Researcher: The target is a DUF3263 domain-containing protein from Rhodococcus.

Target sequence: MTTEDQEFIDFATKWLPFGGGDEYILPQFGVTPYTFYLRLHTLLQSRPTLGLGLTAKRKLAEACAAKLSQRSRRASELV

Starting nanobody sequence: EVKLVESGGGLVQPGGSLRLSCAASGSVTFKYNIGWYRQTPGKQRDLVADIIVESFINYGDSVKGRFTISRDNTKNTVYLQMNSLKPEDTAVYYCYGVGDDDTDYWGQGTQVTVSS

This is the structural model for those sequences.
Amino acid sequence: MTTEDQEFIDFATKWLPFGGGDEYILPQFGVTPYTFYLRLHTLLQSRPTLGLGLTAKRKLAEACAAKLSQRSRRASELV
Amino acid sequence: EVKLVESGGGLVQPGGSLRLSCAASGSVTFKYNIGWYRQTPGKQRDLVADIIVESFINYGDSVKGRFTISRDNTKNTVYLQMNSLKPEDTAVYYCYGVGDDDTDYWGQGTQVTVSS
Repeated sequence: MTTEDQEFIDFATKWLPFGGGDEYILPQFGVTPYTFYLRLHTLLQSRPTLGLGLTAKRKLAEACAAKLSQRSRRASELV
Repeated sequence: EVKLVESGGGLVQPGGSLRLSCAASGSVTFKYNIGWYRQTPGKQRDLVADIIVESFINYGDSVKGRFTISRDNTKNTVYLQMNSLKPEDTAVYYCYGVGDDDTDYWGQGTQVTVSS
């Protein structure tokens, strides 16, 4: 597991309870919010616990899926 | 060139069934956000069904229990099985996906008409 992977976990743990910090993702990590949440979801499905309890992992994974789904909803509204 | 190509639309009687297909072509894959929207004239495109990160499936409230989204083994083709069709399901159905290039893609749409 890389240092950047841990930074993704720490960032999401901090901001997702408040609705996320999506506007800070590109400046801090150099990726779009979509890519951030996709990679984060992948990390949460991998074997390492990353210092998270099962409930916290599940809640973060669900939040990632919600954020990923919002991408599609926003695209449909702008059409 | 990358395209999403819908097929399977048509005219069907109420209570009937249709199966829509969406095939992705080109070098971009649509693994993590792919699904179906529909639009009637004068309205926004509404979610019908999608598959998020290969495992989270969402349905619009009006189609739950009647429509089923699925993927084939290659995961670059997505299907929408539409059963117990009603006149209010009449719409243009669009395939939508987010490519691995972080770009939104829309198909050109396929007309579904449910009428006596």

Modeller: All structures and outcomes here are computed predictions, and none is confirmed by experiment.

Researcher: Numbering each chain sequentially, the binder's Y32 sits in CDR1 and rests against the target's L38. What does Y32L do?

Modeller: It comes out behind the starting design in the prediction, and no reliable binding pose emerges. Leucine is hydrophobic too, but its branched shape may fit beside L38 less well than a flat ring.

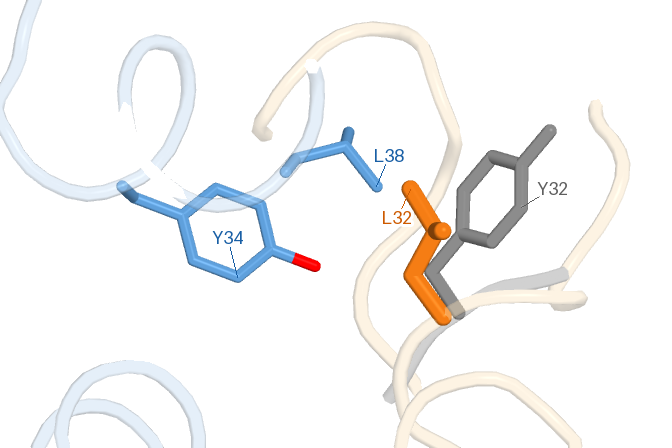
Binder substitution Y32L, with the old side chain in gray, the new one in orange and target residues Y34 and L38 in blue. Throughout, dashed lines are the polar contacts of just the one model drawn; the text follows the consensus of the predictions, so the two can differ.

Researcher: The binder's N33, also in CDR1, lies against target Y34 and hydrogen-bonds to Y34, S72 and the backbone of L68. How does N33K fare?

Modeller: It is a large predicted loss, and the binder's placement becomes uncertain. Asparagine's short amide both donates and accepts hydrogen bonds, a role that long, charged lysine probably cannot fill.

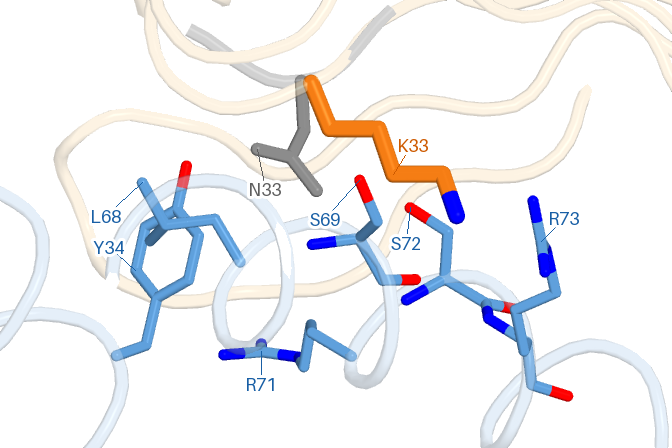
N33K laid onto the earlier design's pose, near target Y34, L68, S69, R71, S72 and R73.

Researcher: What about Y32H, replacing the tyrosine that touches target L38?

Modeller: That is predicted to be advantageous, and this mutant becomes the working design. H32 still rests against L38. A smaller flat ring may sit more comfortably there, though the unchanged contact does not explain the gain.

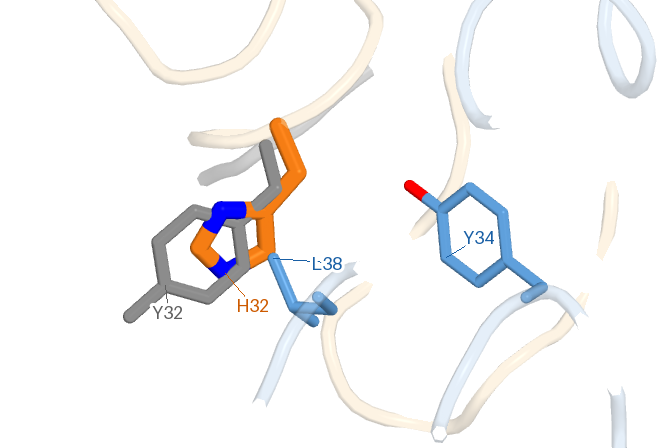
Y32H beside target Y34 and L38.

Researcher: With H32 in place, N33A removes the amide that bonds to target Y34, S72 and the L68 backbone. What happens?

Modeller: The mutant falls far behind the working design in the prediction, with no dependable pose. Alanine should fit easily, so the missing hydrogen bonds and packing are the likely cause.

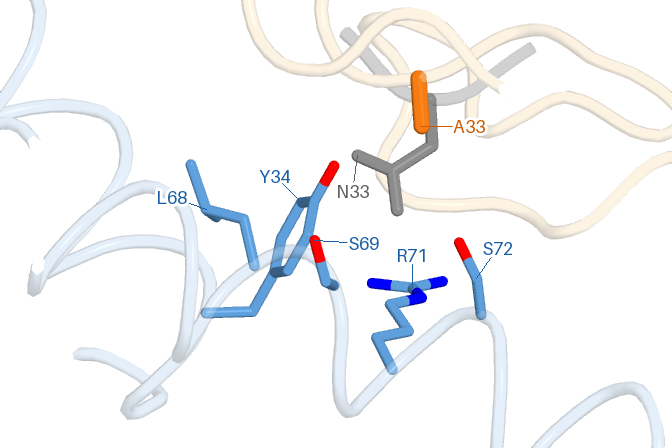
N33A among target Y34, L68, S69, R71 and S72.

Researcher: In CDR3, the binder's D104 forms a salt bridge with target R71. What is the effect of D104I?

Modeller: It is predicted to be very damaging. The complex is too uncertain to read new contacts from, but isoleucine has no charge to pair with arginine, which probably accounts for the loss.

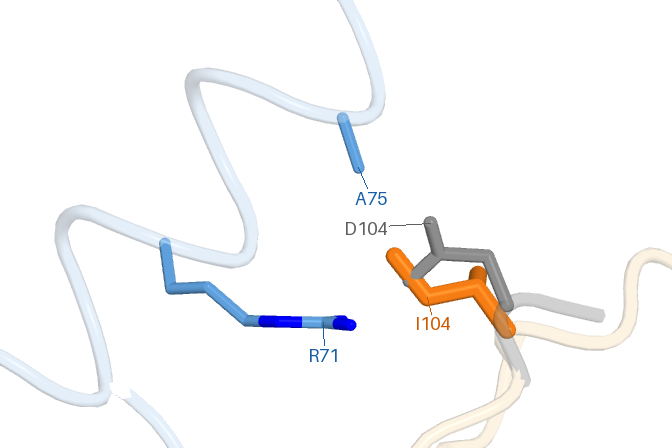
D104I near target R71 and A75.

Researcher: And H32W, putting tryptophan where the binder's histidine meets target L38?

Modeller: A large predicted loss follows, and the binder finds no convincing position. Aromatic character alone seems insufficient here, and tryptophan's fused rings may be too bulky for the space beside L38.

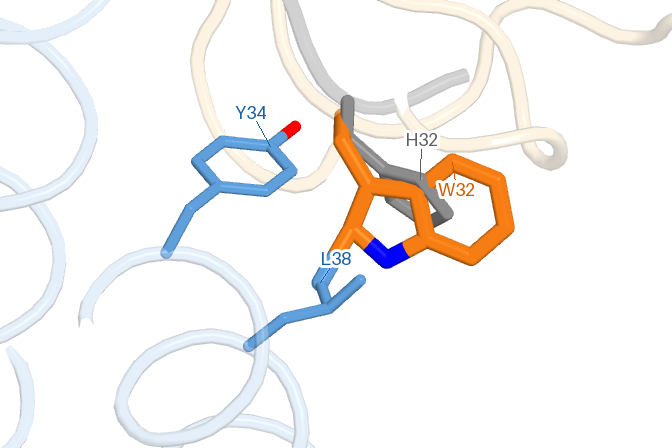
H32W next to target Y34 and L38.

Researcher: The binder's T103, in CDR3, only grazes target R71. Does T103N matter?

Modeller: It comes out ahead in the prediction, so the working design now carries Y32H+T103N. N103 is just as marginal a partner for R71, so direct contacts do not explain this. It might influence the shape of the loop that presents the binder's D102 and D104.

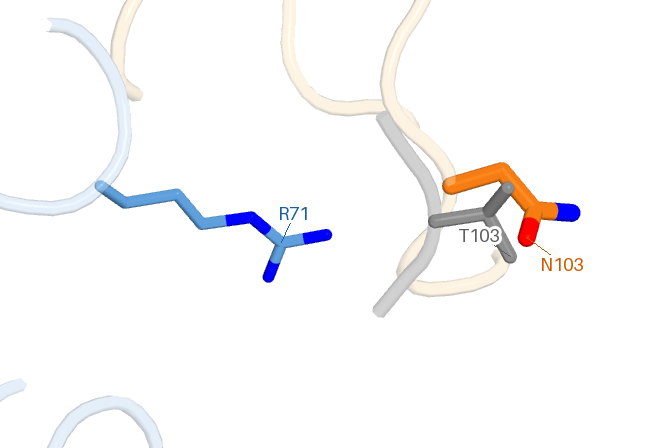
T103N with target R71.

Researcher: Next door, the binder's D102 makes a salt bridge to target R71 and hydrogen-bonds to it through its own backbone. What does D102Q give?

Modeller: A heavy predicted loss, without a trustworthy pose. Glutamine is polar but neutral and longer than aspartate, so I infer that polarity cannot stand in for the negative charge facing R71.

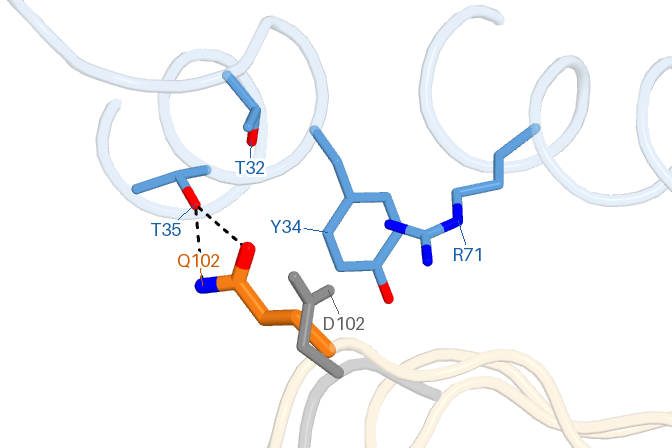
D102Q near target T32, Y34, T35 and R71.

Researcher: How about D104L, at the binder's other aspartate paired with target R71?

Modeller: The prediction puts it far behind the working design, and its binding geometry is unresolved. Leucine branches differently from isoleucine yet fares similarly, suggesting that the trouble is exchanging an acid for a hydrocarbon beside a positive charge.

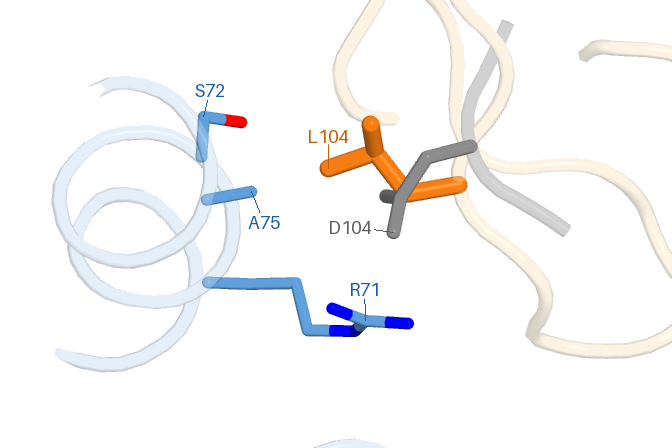
D104L beside target R71, S72 and A75.

Researcher: In CDR2, the binder's V53 leans on target H41. What happens with V53L?

Modeller: It is predicted to be strongly damaging. L53 keeps H41 and also reaches target A65 and L68, while the binder's Y37 gains hydrogen bonds to target S72 and the R73 backbone. However, the binder's N33 loses its bonds to target Y34 and S72. The longer side chain may shift the binder, trading valuable interactions for less useful ones.

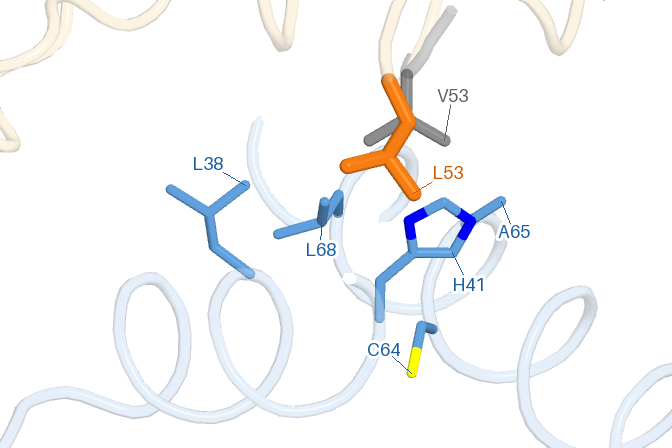
V53L among target L38, H41, C64, A65 and L68.

Researcher: D104N turns the acid that salt-bridges target R71 into an amide of similar shape. How does that compare?

Modeller: It is a predicted loss, though milder than with isoleucine or leucine. N104 hydrogen-bonds to R71 in place of the salt bridge. With shape nearly preserved, this suggests that the charge itself matters and a neutral bond only partly replaces it.

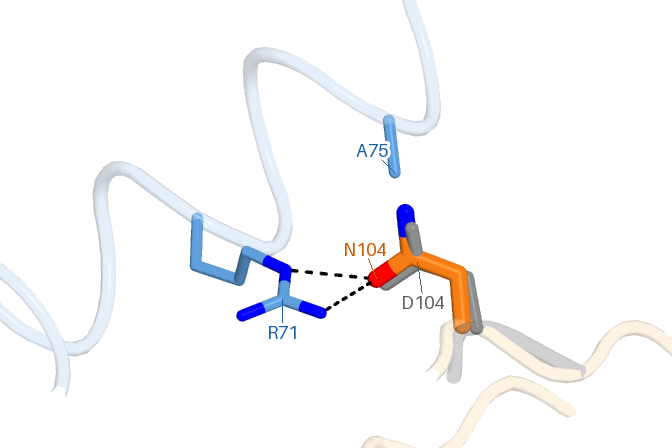
D104N with target R71 and A75.

Researcher: The binder's V98, in CDR3, nestles against target Y34 and R71. What about V98M?

Modeller: That mutant lands far behind in the prediction, and its contacts cannot be assigned with confidence. Compact valine probably suits this spot, whereas the longer methionine may crowd target residues that the binder's N33, D102 and D104 also engage.

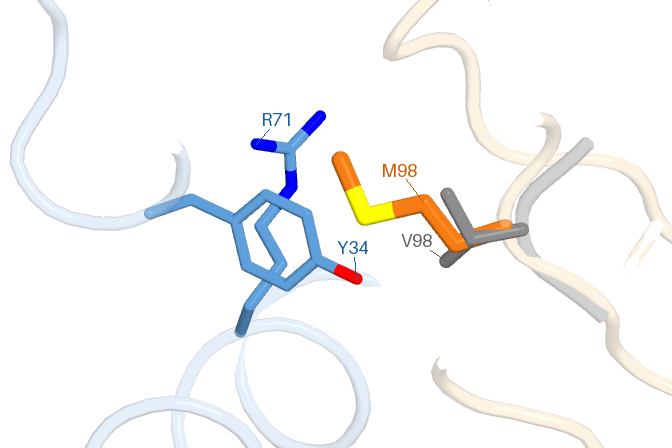
V98M near target Y34 and R71.

Researcher: What does N33H do, given the asparagine's bonds to target Y34, S72 and the L68 backbone?

Modeller: It is predicted to be damaging, but less so than lysine or alanine. H33 keeps the bond to the L68 backbone and lies against target S69 and S72, while the binder's Y37 gains a bond to S72. Position 33 no longer bonds to Y34 or S72, so histidine appears to mimic the amide only in part.

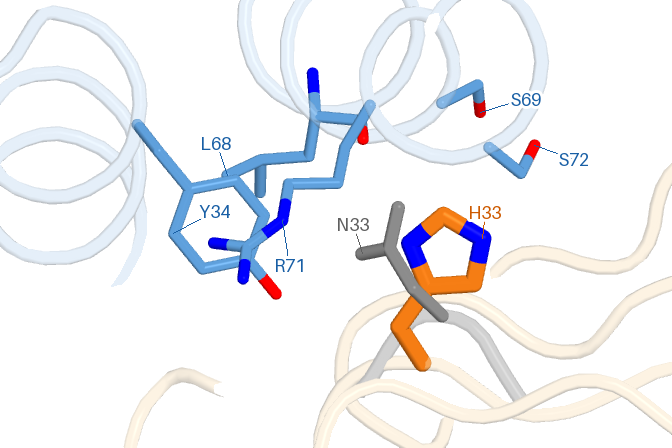
N33H beside target Y34, L68, S69, R71 and S72.

Researcher: And D102T, where the binder holds target R71 by a salt bridge and a backbone hydrogen bond?

Modeller: The predicted loss is large. T102 retains the backbone bond, and the binder's F56 picks up a contact with target A61, but the salt bridge is gone. Together with D102Q, this points to the negative charge as the likely requirement.

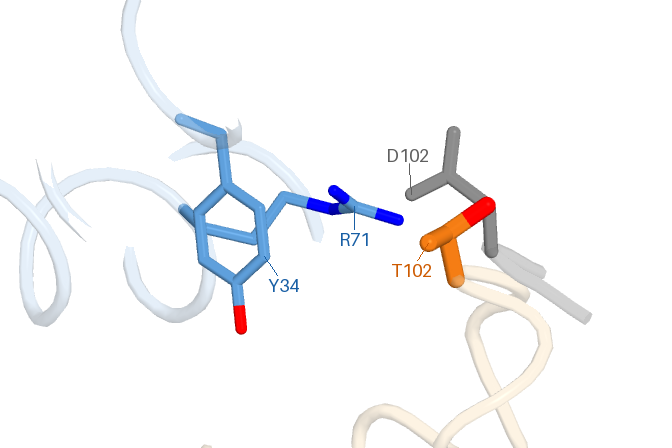
D102T next to target Y34 and R71.

Researcher: V53A shortens the binder's side chain that touches target H41. What is the result?

Modeller: It trails the working design by a wide margin in the prediction. A53 still meets H41, but the binder's neighbouring I52 loses contact with target S69. Since leucine also does poorly, valine may be the size that keeps this loop seated.

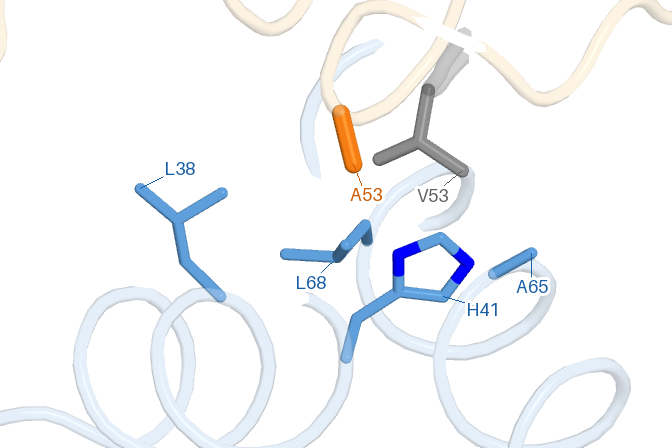
V53A among target L38, H41, A65 and L68.

Researcher: The binder's N58, in CDR2, hydrogen-bonds to target S69. How does N58M turn out?

Modeller: It brings a predicted gain and joins Y32H+T103N in the working design. M58 only brushes S69. Elsewhere, the binder's D50 gains a hydrogen bond to target S72, its Y37 loses the bond to the S72 backbone, and its F56 loses contact with target E62. The benefit may come from this rearrangement, since methionine itself makes so little contact.

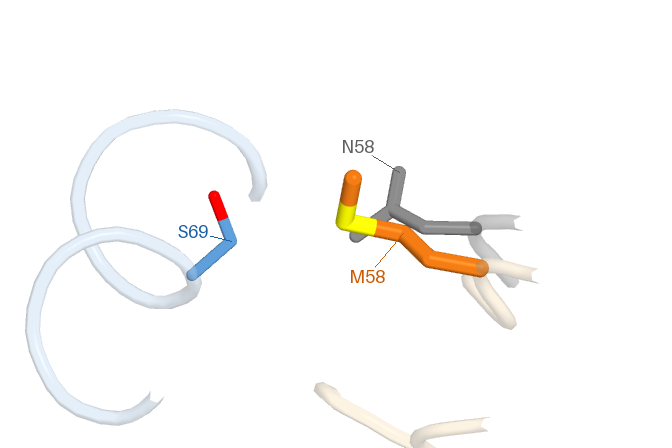
N58M with target S69.

Researcher: On that background, what about N33Y, replacing the asparagine bonded to target Y34, S72 and the L68 backbone?

Modeller: It is predicted to be severely damaging, leaving no credible pose. Tyrosine can hydrogen-bond, but its hydroxyl sits at the far end of a large ring, probably overshooting the partners that asparagine reaches.

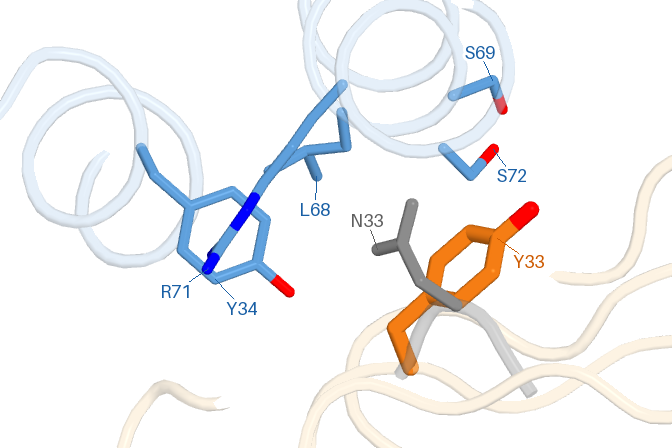
N33Y near target Y34, L68, S69, R71 and S72.

Researcher: Which design is best overall?

Modeller: Y32H+T103N+N58M, which comes out far ahead of the starting design in the prediction and has a confidently modelled interface.

Its sequence is: EVKLVESGGGLVQPGGSLRLSCAASGSVTFKHNIGWYRQTPGKQRDLVADIIVESFIMYGDSVKGRFTISRDNTKNTVYLQMNSLKPEDTAVYYCYGVGDDDNDYWGQGTQVTVSS

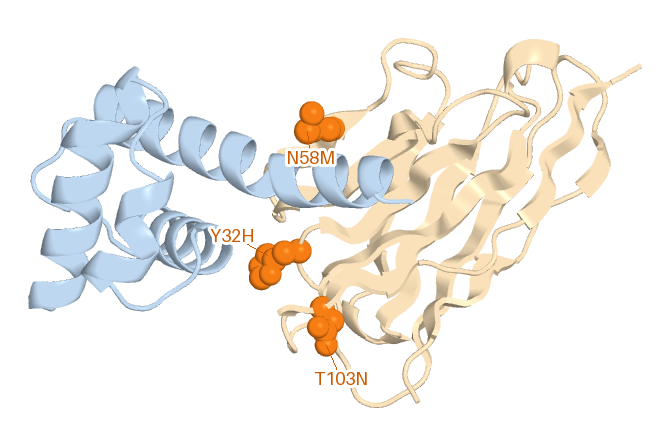
The whole final complex, with the target in pale blue, the binder in pale orange and the side chains that differ from the start as orange spheres.

Researcher: What does this target want from a binder?

Modeller: The predictions favor precise polar contacts and close packing against its helices. They favor asparagine at binder position 33, bonding to target Y34, S72 and the L68 backbone, and aspartates at 102 and 104, pairing with target R71. Compact valines suit position 53, against target H41, and position 98, against target Y34 and R71. At 32, beside target L38, a modest flat ring is preferred, with histidine the best of those tried. Asparagine at 103 and methionine at 58 are also favored, perhaps indirectly, since both lie at the fringe of the interface.

The rest of the modelled interface comes from binder I52 and F56 around target A65, binder Y37, D50 and Y96 around target S72, and binder R45 and W106 near target V79, although no substitution tests these positions.

The predictions argue against replacing the binder's N33, removing the charge at 102 or 104, lengthening 53 or 98, shrinking 53, or putting leucine or tryptophan at 32. They also caution against extra packing that comes at the expense of N33's hydrogen bonds.